An arginine sits one place from the end of this target, with a histidine on either side of it. Its side chain is long and carries a positive charge, while the stretch just before it mixes greasy and polar residues, so a binder that settles here has to satisfy several kinds of chemistry at once. The target is a DUF2969 domain-containing protein from Lacticaseibacillus, and the binder is an antibody Fv made of a heavy-chain and a light-chain variable domain. All structures and outcomes below come from a structure prediction model; no assay has measured any of them.

Target sequence: MAKERNINITMDSVQRGGKTVSVLLDGKNEIGSIEPAGSKFAAFLIGEDAPQNFKSEDEAVNFLIAGYHLHRH

Starting binder, heavy-chain then light-chain: VH: QVQLKESGPGILQPSQTLSLTCSFSGFSLSADDVAVSWIRQPSGKGLEWLAHIFENDFKVYNPSLKSRLKISKDTSNNQVFLKITSVDTADTATYYCVQIIMDYWGQGTSVTVSS VL: DIVLTQSPGSLAVSLGQRATISCRASESVTSGGKRYLHWYQQKPGQPPKLLIYRASNRASGIPDRFSGSGSRTDFTLTINPVEADDVATYYCQQTKTLPVTFGAGTKLEIK

The two are predicted to dock like this:
């Protein structure tokens, strides 16, 4: 049985707990979020309480996309 | 029926670039929701993950080898490639390509970096 | 990196008995309610073969004498009863956090 899986990652900015948070979406489904952590970026995969921290937003975005792909398998 | 087969140089010298090819059949990296991975195993030792490439050409690398690795694909020929630059004897291992969703492994290709 | 510590490094078990292999992760391998801890069997001269995925699910074709359990950081592979065909090295793997990492392996022998 063939599965059609079009991963269309988009980003949006939302307010959470008084912080501006970038959310990554696959369609309507949030796959993770990024928020400032001092001079770094804290990246949270969906369903995780503990982030990983990155020096740049691009690194945080790549981490979330990679983790999402990895966890779909 | 899914099959993967690795090919490589067998033997090479330090400082050269290791080039590996994974040729596969029974799935398509562009049409299926799958990934191909490279994993290596030195003789008598454990397994080390090197890189993944996904159907959407997204790539991830083991950061311990970060600048030395390049993974790529040729979807029309059902091939995935791995390059490791500036090899030394620590890169001597059996190299496997793996389709990770359905756990299909190639038989592995032995690579020796002679001193 | 998430370090996976397997114990024991090797064990010898009589045919028909139970073998228990432990894998401890340096941090939780749970995400979204799923445990991204997997078990592989490797016989000499062969590639690894998936036994158990996401802690407790048997891969296709794997007999029920192989089972997995555990949560967060502590995981167990159980082989009961042990058969002669089970002589191999067993590896745990986590795919929760990059880089993907493996345990150092546990060698099972028949005594």
């Amino acid at each position: 049985m063939a599965k059609e899986r079009n991963i269309n990652i988009t980003m949006d900015s939302v307010q959470r707990g008084g912080k501006t948070v970038s959310v990554l979406l696959d369609g309507k489904n949030e796959i993770g979020s990024i928020e400032p952590a001092g001079s770094k970026f804290a990246a949270f995969l969906i369903g995780e309480d503990a982030p990983q921290n990155f020096k740049s937003e691009d690194e945080a975005v790549n981490f979330l996309i990679a983790g999402y792909h990895l966890h779909r398998h | 029926q899914v099959q993967l087969k690795e090919s490589g140089p067998g033997i090479l010298q330090p400082s050269q670039t290791l080039s590996l090819t994974c040729s596969f059949s029974g799935f398509s990296l562009s049409a299926d929701d799958v990934a191909v991975s490279w994993i290596r195993q030195p003789s008598g030792k454990g397994l080390e993950w090197l890189a993944h490439i996904f159907e959407n050409d997204f790539k991830v690398y083991n950061p311990s080898l970060k600048s030395r690795l390049k993974i790529s694909k040729d979807t029309s020929n059902n091939q995935v490639f791995l390059k490791i630059t500036s090899v030394d004897t620590a890169d001597t291992a059996t190299y496997y390509c793996v389709q990770i969703i359905m756990d299909y492994w190639g038989q592995g290709t032995s690579v020796t970096v002679s001193s | 990196d998430i370090v996976l510590t397997q114990s024991p490094g090797s064990l010898a078990v009589s045919l028909g008995q139970r073998a228990t292999i432990s894998c401890r992760a340096s941090e939780s391998v749970t995400s979204g309610g799923k445990r991204y801890l997997h078990w592989y069997q490797q016989k000499p001269g062969q590639p690894p073969k998936l036994l158990i995925y996401r802690a407790s699910n048997r891969a296709s074709g794997i007999p029920d004498r192989f089972s997995g359990s555990g949560s967060r950081t502590d995981f167990t592979l159980t082989i009961n009863p042990v058969e002669a065909d089970d002589v191999a090295t067993y590896y745990c793997q986590q795919t929760k956090t990059l880089p993907v990492t493996f345990g150092a392996g546990t060698k099972l022998e028949i005594k």

Residues are counted straight along each chain as shown, not by an antibody numbering scheme. The arginine is therefore the target's Arg72, between His71 and His73. Each mutant is built on the running best, which at the outset is the starting binder. That binder has no reliably placed pose, so its contacts cannot be listed.

Suppose a mutant carries heavy-chain F54N in CDR-H2, light-chain G32N in CDR-L1, light-chain R54K in CDR-L2 and light-chain K96V in CDR-L3. None of the old residues has a dependable contact to lose. Does the predicted binding move?

It stays level by the score, and the running best is kept. The new residues have no trustworthy placement either, so the contacts cannot say why. The edits do change the chemistry, as F54N trades an aromatic ring for a small polar group and K96V removes a positive charge.

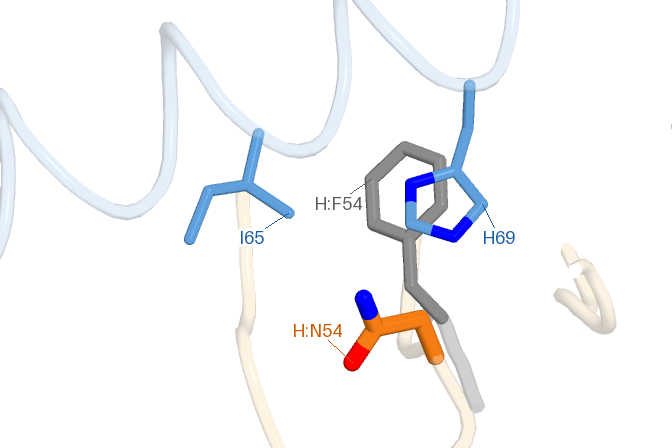
Heavy-chain F54N, with the old side chain in gray, the new one in orange and the target's Ile65 and His69 in blue; the old binder is laid onto the new pose. Each close-up shows one of several predicted models, with close polar atoms joined by dashes; the text counts only contacts that most of the models share.

What if the edits are heavy-chain A35G in CDR-H1, heavy-chain E55Q in CDR-H2, light-chain G32S in CDR-L1 and light-chain V100L in CDR-L3? Here too, the old residues have no settled contacts.

Predicted affinity is essentially unchanged, and the running best stands. With no reliable pose before or after, the contacts offer no explanation. E55Q removes a negative charge at nearly constant size, but its effect cannot be read from this mutant.

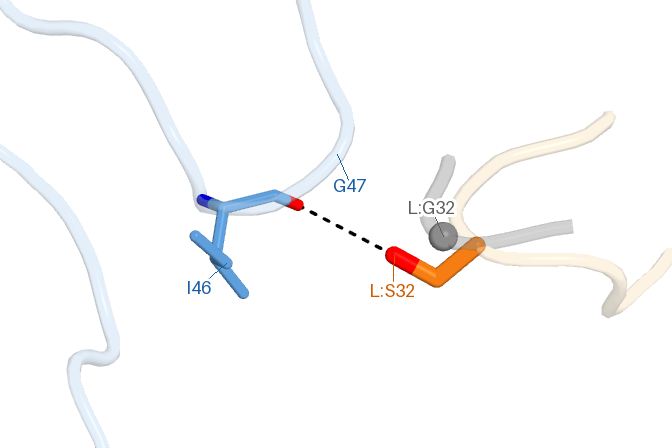
Light-chain G32S beside the target's Ile46 and Gly47.

Now take two edits involving aromatic rings: heavy-chain A35F in CDR-H1, which adds one, and light-chain Y36F in CDR-L1, which keeps the ring but drops its hydroxyl. Neither old residue has a defined partner. Is the pair helpful, harmless or harmful?

It is predicted to be harmless, no more and no less, so the running best does not change. The pose remains unsettled, and the contacts leave the result unexplained.

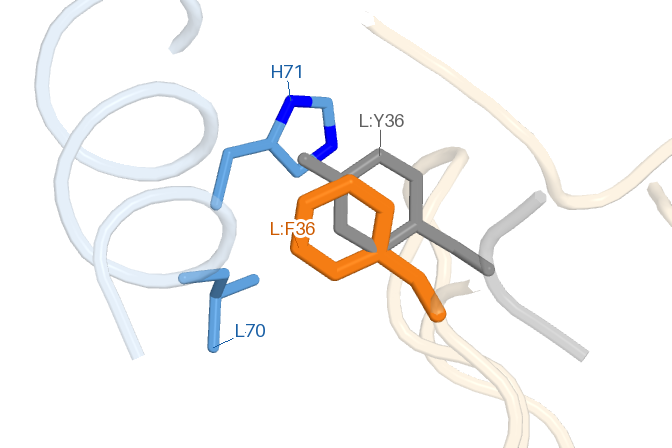
Light-chain Y36F beside the target's Leu70 and His71.

Consider two small edits, heavy-chain V60S at the end of CDR-H2 and light-chain T97S in CDR-L3. The old valine and threonine have no assigned contacts. Which way does the score go?

This mutant is superior by the score, and both edits carry forward. A pose can now be described: heavy-chain Ser60 lightly meets the target's Ala66, and light-chain Ser97 lightly meets Leu70. Small side chains may fit more easily against the helix, though such faint contacts explain little, and the two edits are not separated.

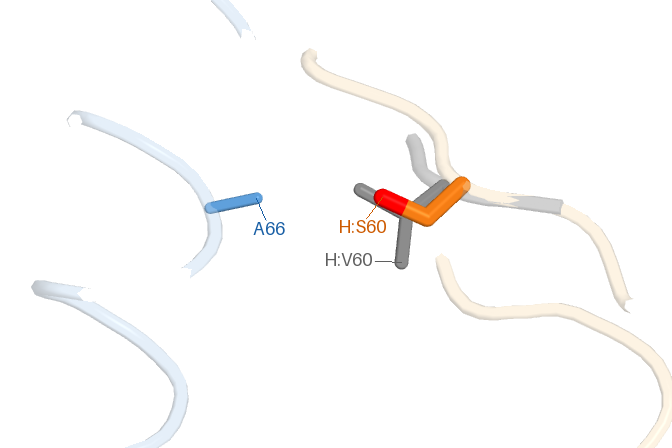
Heavy-chain V60S beside the target's Ala66.

In the running best, heavy-chain Glu55 grazes the target's Arg72 and light-chain Ser97 grazes Leu70. A mutant combines heavy-chain E55D, which keeps the negative charge on a shorter side chain, with light-chain S97Q, which lengthens a polar one. Is that a gain?

The mutant is inferior by the score, so neither edit is kept. The whole pose shifts. Asp55 now lies lightly against Ile7 and His69, and Gln97 against Gln52 and Phe63, while the backbone of light-chain Thr95 gains a hydrogen bond to His71. One plausible reason is that the shorter aspartate no longer reaches Arg72, but the edits came together.

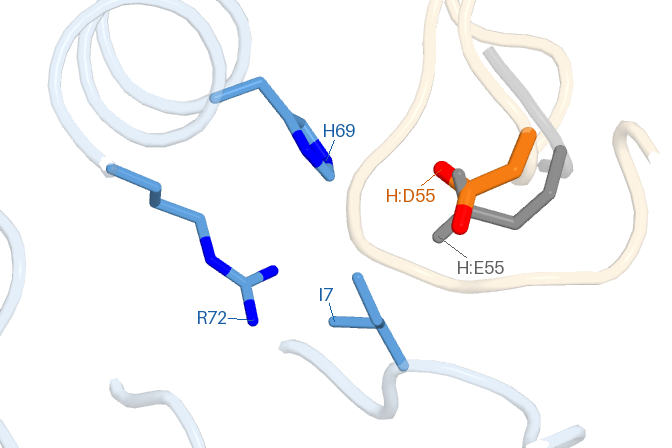
Heavy-chain E55D beside the target's Ile7, His69 and Arg72.

Three tyrosines and a proline arrive together: heavy-chain N56Y in CDR-H2, heavy-chain I100Y and I101Y in CDR-H3, and light-chain L98P in CDR-L3. Before the change, Asn56 skims His69, Ile100 has no lasting contact, Ile101 rests on His73 and Leu98 on Leu70. What happens to the modelled interaction?

It gets stronger, and all four edits join the running best. In a shifted pose, the Tyr56 side chain hydrogen-bonds to the backbone of Arg5 and covers Arg5, Asn6 and Ile7. The Tyr100 side chain bonds to the backbone of Leu70 and lies against Leu70 and His73. Tyr101 meets Arg72 and His73, and the backbones of both CDR-H3 tyrosines bond to His73. Pro98 spreads over Phe63, Ala66, Gly67 and Leu70. Light-chain Ser31 gives up its hydrogen bond to Glu48. Tyrosine offers both a broad ring and a polar hydroxyl, which probably suits this mixed surface, but no single edit can claim the gain.

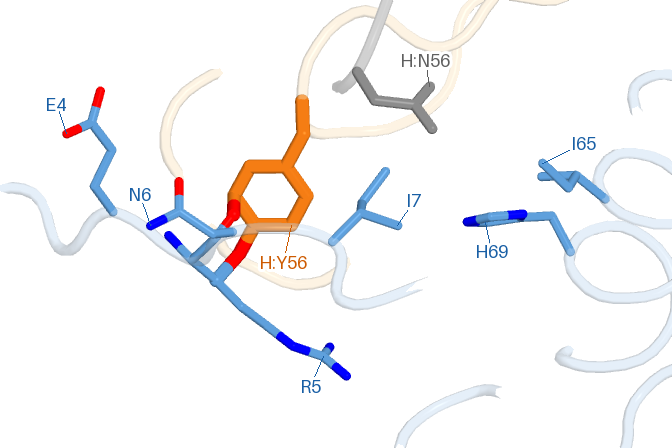
Heavy-chain N56Y beside the target's Glu4, Arg5, Asn6, Ile7, Ile65 and His69.

How much depends on those contacts? A mutant carries heavy-chain Y56N and Y100G with light-chain K96T and P98L. The tyrosines and proline start with the contacts just described, and light-chain Lys96 forms a salt bridge with the target's Glu48, while its backbone bonds to His71.

The edits are predicted to be very harmful together, and the running best is retained. The pose dissolves, leaving no reliable contact at any of the four positions. Part of the reason may be that threonine has no charge to offer Glu48 and glycine has no side chain at all, but the blame cannot be divided.

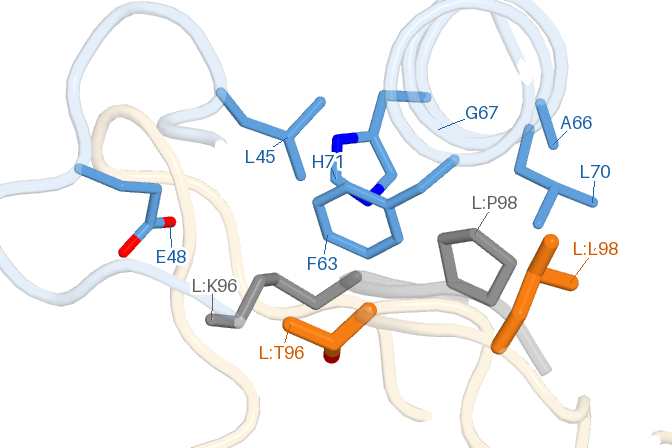
Light-chain P98L and K96T beside the target's Leu45, Glu48, Phe63, Ala66, Gly67, Leu70 and His71.

Light-chain S97Q appears in another mutant, this time with light-chain E27N in CDR-L1. In the running best, Ser97 lies against the target's Phe63, and Glu27 has no lasting contact. Does this pairing change the predicted affinity?

Predicted affinity increases, and both edits carry forward. Gln97 still lies against Phe63, and Asn27 remains out of contact. Elsewhere, light-chain Lys96 gains contact with Leu45, while Tyr56 gives up its hydrogen bond to Arg5 and Tyr101 its contact with His73. The longer glutamine may cover Phe63 better, but this mixed exchange does not clearly explain the gain.

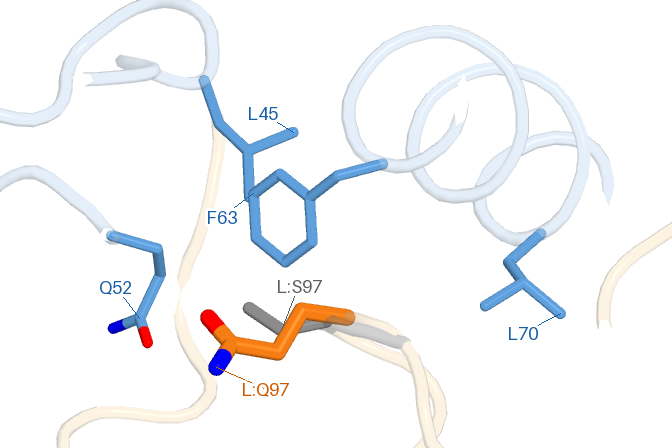
Light-chain S97Q beside the target's Leu45, Gln52, Phe63 and Leu70.

Heavy-chain Phe58 in CDR-H2 lies across the target's Asn62, Ile65 and Ala66, and the side chain of light-chain Arg54 hydrogen-bonds to the backbone of His73. Can heavy-chain F58Y and light-chain R54H improve on them?

No: the modelled interaction gets weaker, and the running best stays. Tyr58 keeps to Ile65 and Ala66 and its side chain bonds to the backbone of Asn62, yet the backbone bond from Lys59 to Asn62 disappears. His54 only brushes His73. Histidine is shorter than arginine, which may be why that hydrogen bond is lost, though the two edits are not tested apart.

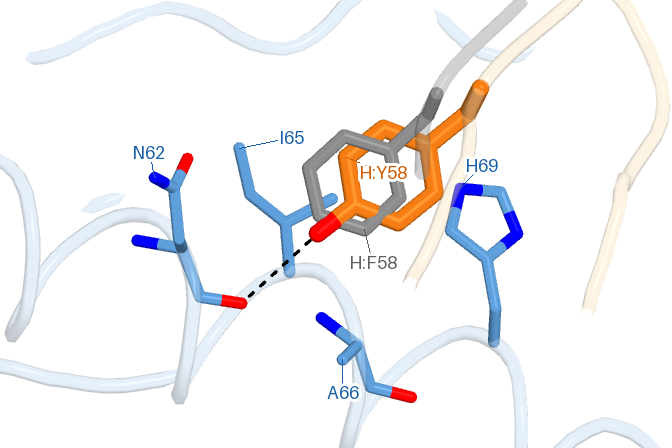
Heavy-chain F58Y beside the target's Asn62, Ile65, Ala66 and His69.

By now heavy-chain Glu55 forms a full salt bridge with Arg72. What if E55W swaps that charge for a large aromatic ring, while heavy-chain M102E alters a CDR-H3 residue that has no steady contact?

The mutant comes out even by the score, so neither edit is adopted. Trp55 covers Ile7 and His69, and its side chain hydrogen-bonds to the backbone of Arg5; Glu102 still touches nothing. Tyr56 and Tyr101 also gain hydrogen bonds at His69. The likely reading is that new aromatic contact offsets the lost charge pair.

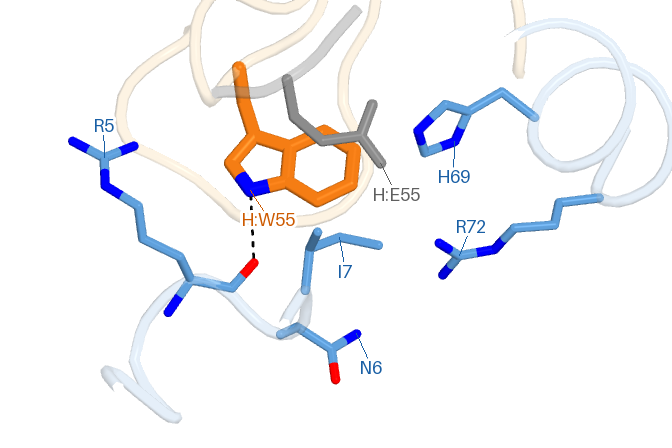
Heavy-chain E55W beside the target's Arg5, Asn6, Ile7, His69 and Arg72.

Arg72 has a second acidic partner, heavy-chain Asp33 in CDR-H1. A mutant carries D33Q, which removes that charge, and heavy-chain Y56E, which replaces a ring resting on Arg5 and Ile7. Is the pair harmful?

It is predicted to be harmless, and the running best remains as it is. Gln33 makes only slight contact with Arg72, while Glu56 moves its attention to His69, with both contact and a hydrogen bond. That new polar link possibly makes up for the weaker hold on Arg72.

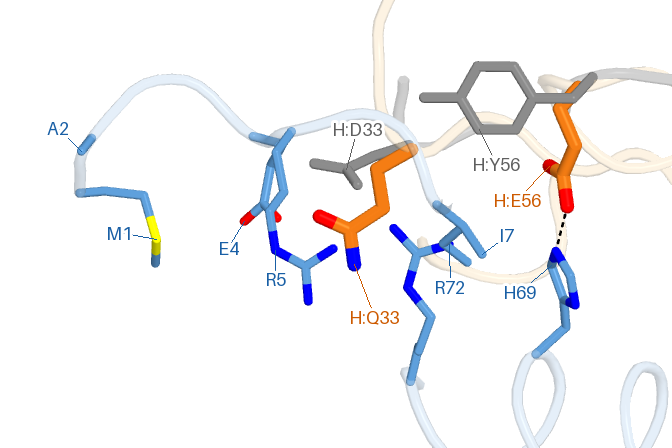
Heavy-chain Y56E and D33Q beside the target's Met1, Ala2, Glu4, Arg5, Ile7, His69 and Arg72.

On the light-chain side, Tyr36 lies against the target's His71, and Thr95 lightly touches Leu70 and His71. What do light-chain Y36T and T95K do?

Predicted affinity decreases sharply, and both edits are dropped. Thr36 only skims His71, and Lys95 touches the same two residues as lightly as before. Ser31 picks up contact and a hydrogen bond with His71, but Tyr100 loses its backbone bond to His73 and Lys96 its contact with Leu45. The missing aromatic ring at position 36 is a reasonable suspect, although T95K also adds a positive charge.

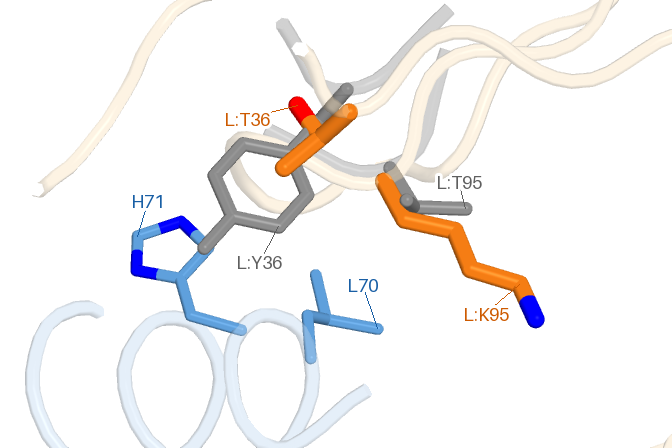
Light-chain T95K and Y36T beside the target's Leu70 and His71.

How tolerant is CDR-H2? Heavy-chain Y56R replaces a ring lying on Arg5 and Ile7, and heavy-chain F58I replaces one lying on Asn62, Ile65 and Ala66.

Tolerant enough, it seems: the score is about level, and the running best is unchanged. Arg56 keeps Ile7, and Ile58 keeps Ile65. Both replacements are sizeable, and isoleucine is still greasy, which may be enough to hold the modelled interaction steady.

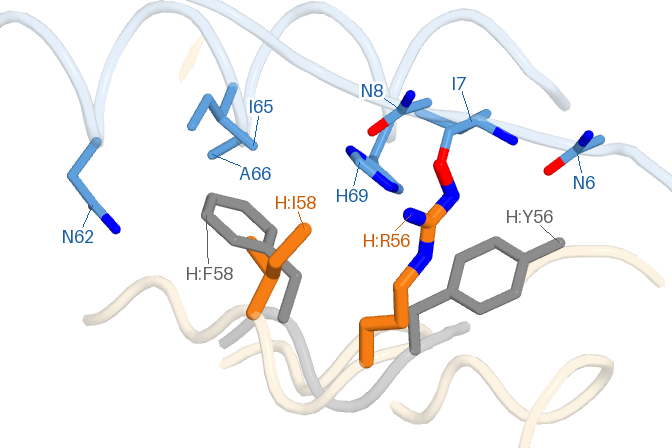
Heavy-chain Y56R and F58I beside the target's Asn6, Ile7, Asn8, Asn62, Ile65, Ala66 and His69.

Next, isoleucine replaces two heavy-chain tyrosines, Y56I and Y101I. The old Tyr56 covers Arg5 and Ile7, and Tyr101 lies on Arg72. Is a greasy side chain without a ring good enough?

This mutant is inferior by the score and is set aside. Ile56 merely brushes Ile7, and Ile101 moves to His73. The salt bridge from Glu55 to Arg72 is lost, as is the backbone bond from Tyr100 to His73. Isoleucine has neither the ring nor the hydroxyl of tyrosine, a probable handicap here, but which position matters more is unresolved.

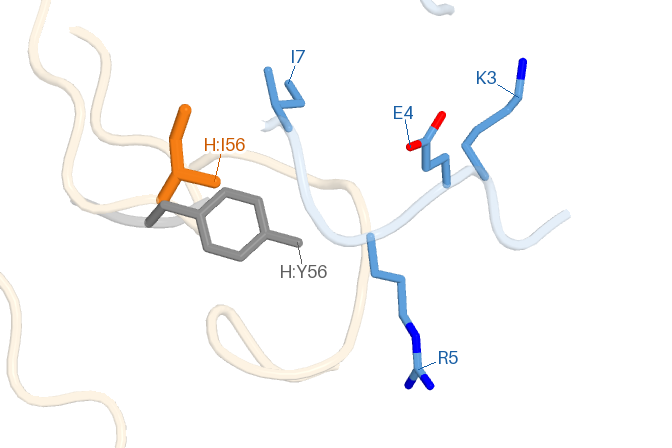
Heavy-chain Y56I beside the target's Lys3, Glu4, Arg5 and Ile7.

A broader mutant carries heavy-chain E55H and F58D with light-chain T95W and Q97N. The old residues are Glu55 paired with Arg72, Phe58 on Asn62, Ile65 and Ala66, Thr95 lightly on Leu70 and His71, and Gln97 on Phe63. Does the interface survive?

The prediction says not: the mutant is far inferior by the score, its pose is no longer reliable, and the running best holds. F58D puts a negative charge where a ring met greasy Ile65 and Ala66, a likely contributor, but four simultaneous edits leave the cause open.

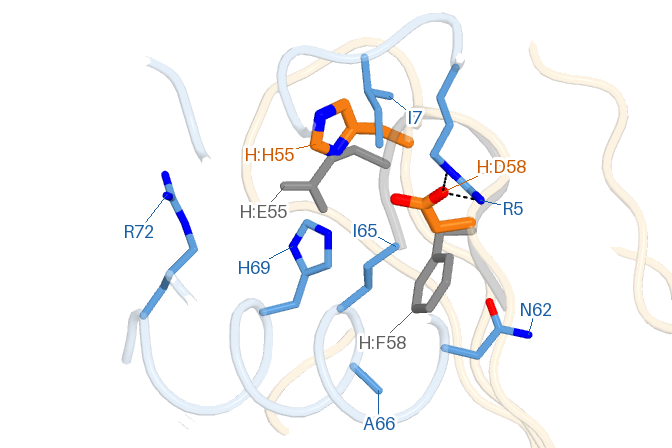
Heavy-chain F58D and E55H beside the target's Arg5, Ile7, Asn62, Ile65, Ala66, His69 and Arg72.

What about heavy-chain E55P with light-chain Y36S, R54Y and V100I? Glu55 pairs with Arg72, Tyr36 lies on His71, Arg54 bonds to the backbone of His73, and Val100 rests on Leu70.

Together they are predicted to be harmful, and none is kept. Pro55 has no lasting contact. Ser36 hydrogen-bonds to His71, Tyr54 both bonds to and covers His73, and Ile100 stays on Leu70. Yet Asp33 also loses its salt bridge, so Arg72 is left without either acidic partner. That is a plausible reason, though not an isolated one.

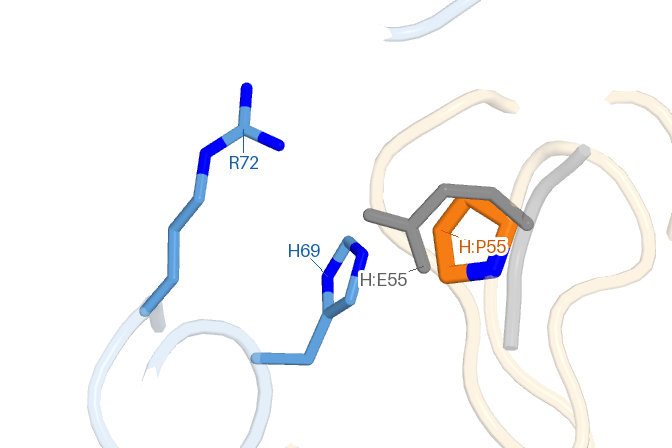
Heavy-chain E55P beside the target's His69 and Arg72.

Light-chain Ser31 lightly touches Ile46, Glu48 and His71, and Lys96 has Leu45, its salt bridge to Glu48 and its backbone bond to His71. Could light-chain S31R and K96N move the positive charge to better effect?

The modelled interaction gets weaker, so the running best stays. Arg31 nevertheless forms a salt bridge with Glu48, hydrogen-bonds to His71 and the backbone of Ile46, and covers Leu45. Asn96 keeps a hydrogen bond to Glu48 and the backbone bond to His71. By contacts alone this looks richer, so they do not explain the decline.

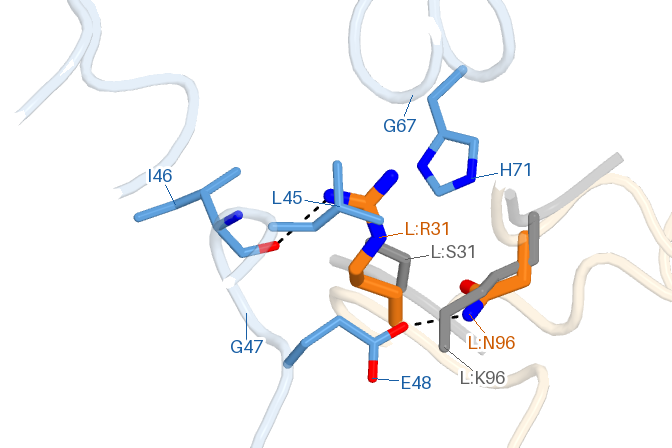
Light-chain S31R and K96N beside the target's Leu45, Ile46, Gly47, Glu48, Gly67 and His71.

How closely must two side chains match? Heavy-chain Y100F removes only a hydroxyl, from a tyrosine that bonds to the backbone of Leu70 and touches Leu70 and His73. Light-chain K96R keeps the positive charge that faces Glu48.

Predicted affinity decreases, and neither edit is adopted. Phe100 holds on to Leu70 but loses both hydrogen bonds and the contact with His73. Arg96 keeps its salt bridge and backbone bond but gives up Leu45. Losing the hydroxyl probably costs the bond to Leu70, though K96R may share the blame.

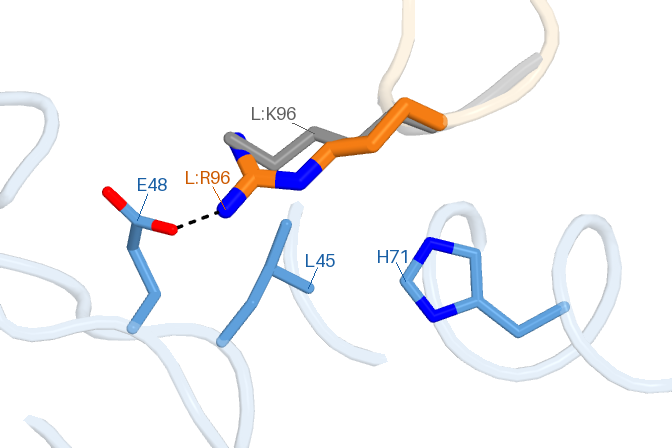
Light-chain K96R beside the target's Leu45, Glu48 and His71.

Which binder is best overall? It is the running best established by light-chain E27N and S97Q, which no later mutant surpasses. Against the start it carries heavy-chain V60S, N56Y, I100Y and I101Y, and light-chain E27N, T97Q and L98P. It is far superior by the score, with a moderately confident predicted interface.

Final binder, heavy-chain then light-chain: VH: QVQLKESGPGILQPSQTLSLTCSFSGFSLSADDVAVSWIRQPSGKGLEWLAHIFEYDFKSYNPSLKSRLKISKDTSNNQVFLKITSVDTADTATYYCVQYYMDYWGQGTSVTVSS VL: DIVLTQSPGSLAVSLGQRATISCRASNSVTSGGKRYLHWYQQKPGQPPKLLIYRASNRASGIPDRFSGSGSRTDFTLTINPVEADDVATYYCQQTKQPPVTFGAGTKLEIK

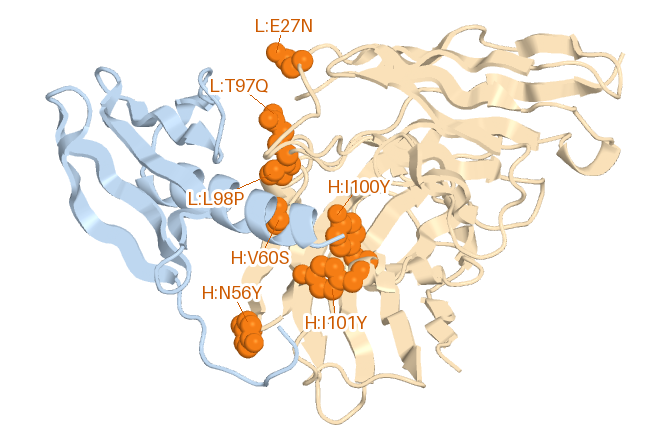
The whole final complex, with the target in pale blue, the binder in pale orange and the side chains that differ from the start as orange spheres.

So what does this target want from a binder? The predictions favor an acidic pair, heavy-chain Asp33 and Glu55, facing Arg72. Either can apparently be replaced when other contacts compensate, as with E55W or D33Q, but the mutant that loses both salt bridges fares worse. They favor tyrosine at heavy-chain 100, for Leu70 and His73, and a sizeable side chain at 56, where glutamate and arginine are tolerated in company but isoleucine and asparagine appear only in weaker mutants. Heavy-chain 58 suits a greasy residue against Ile65 and Ala66; phenylalanine serves, and isoleucine passes.

On the light-chain, they favor lysine at 96 for Glu48 and Leu45, tyrosine at 36 for His71, arginine at 54 for His73, glutamine at 97 for Phe63, and proline at 98 over Phe63, Ala66 and Leu70. What to avoid, with the doubt that combined edits impose, is a negative charge at heavy-chain 58, glycine at heavy-chain 100, a small side chain at light-chain 36, and loss of the positive charge at light-chain 96.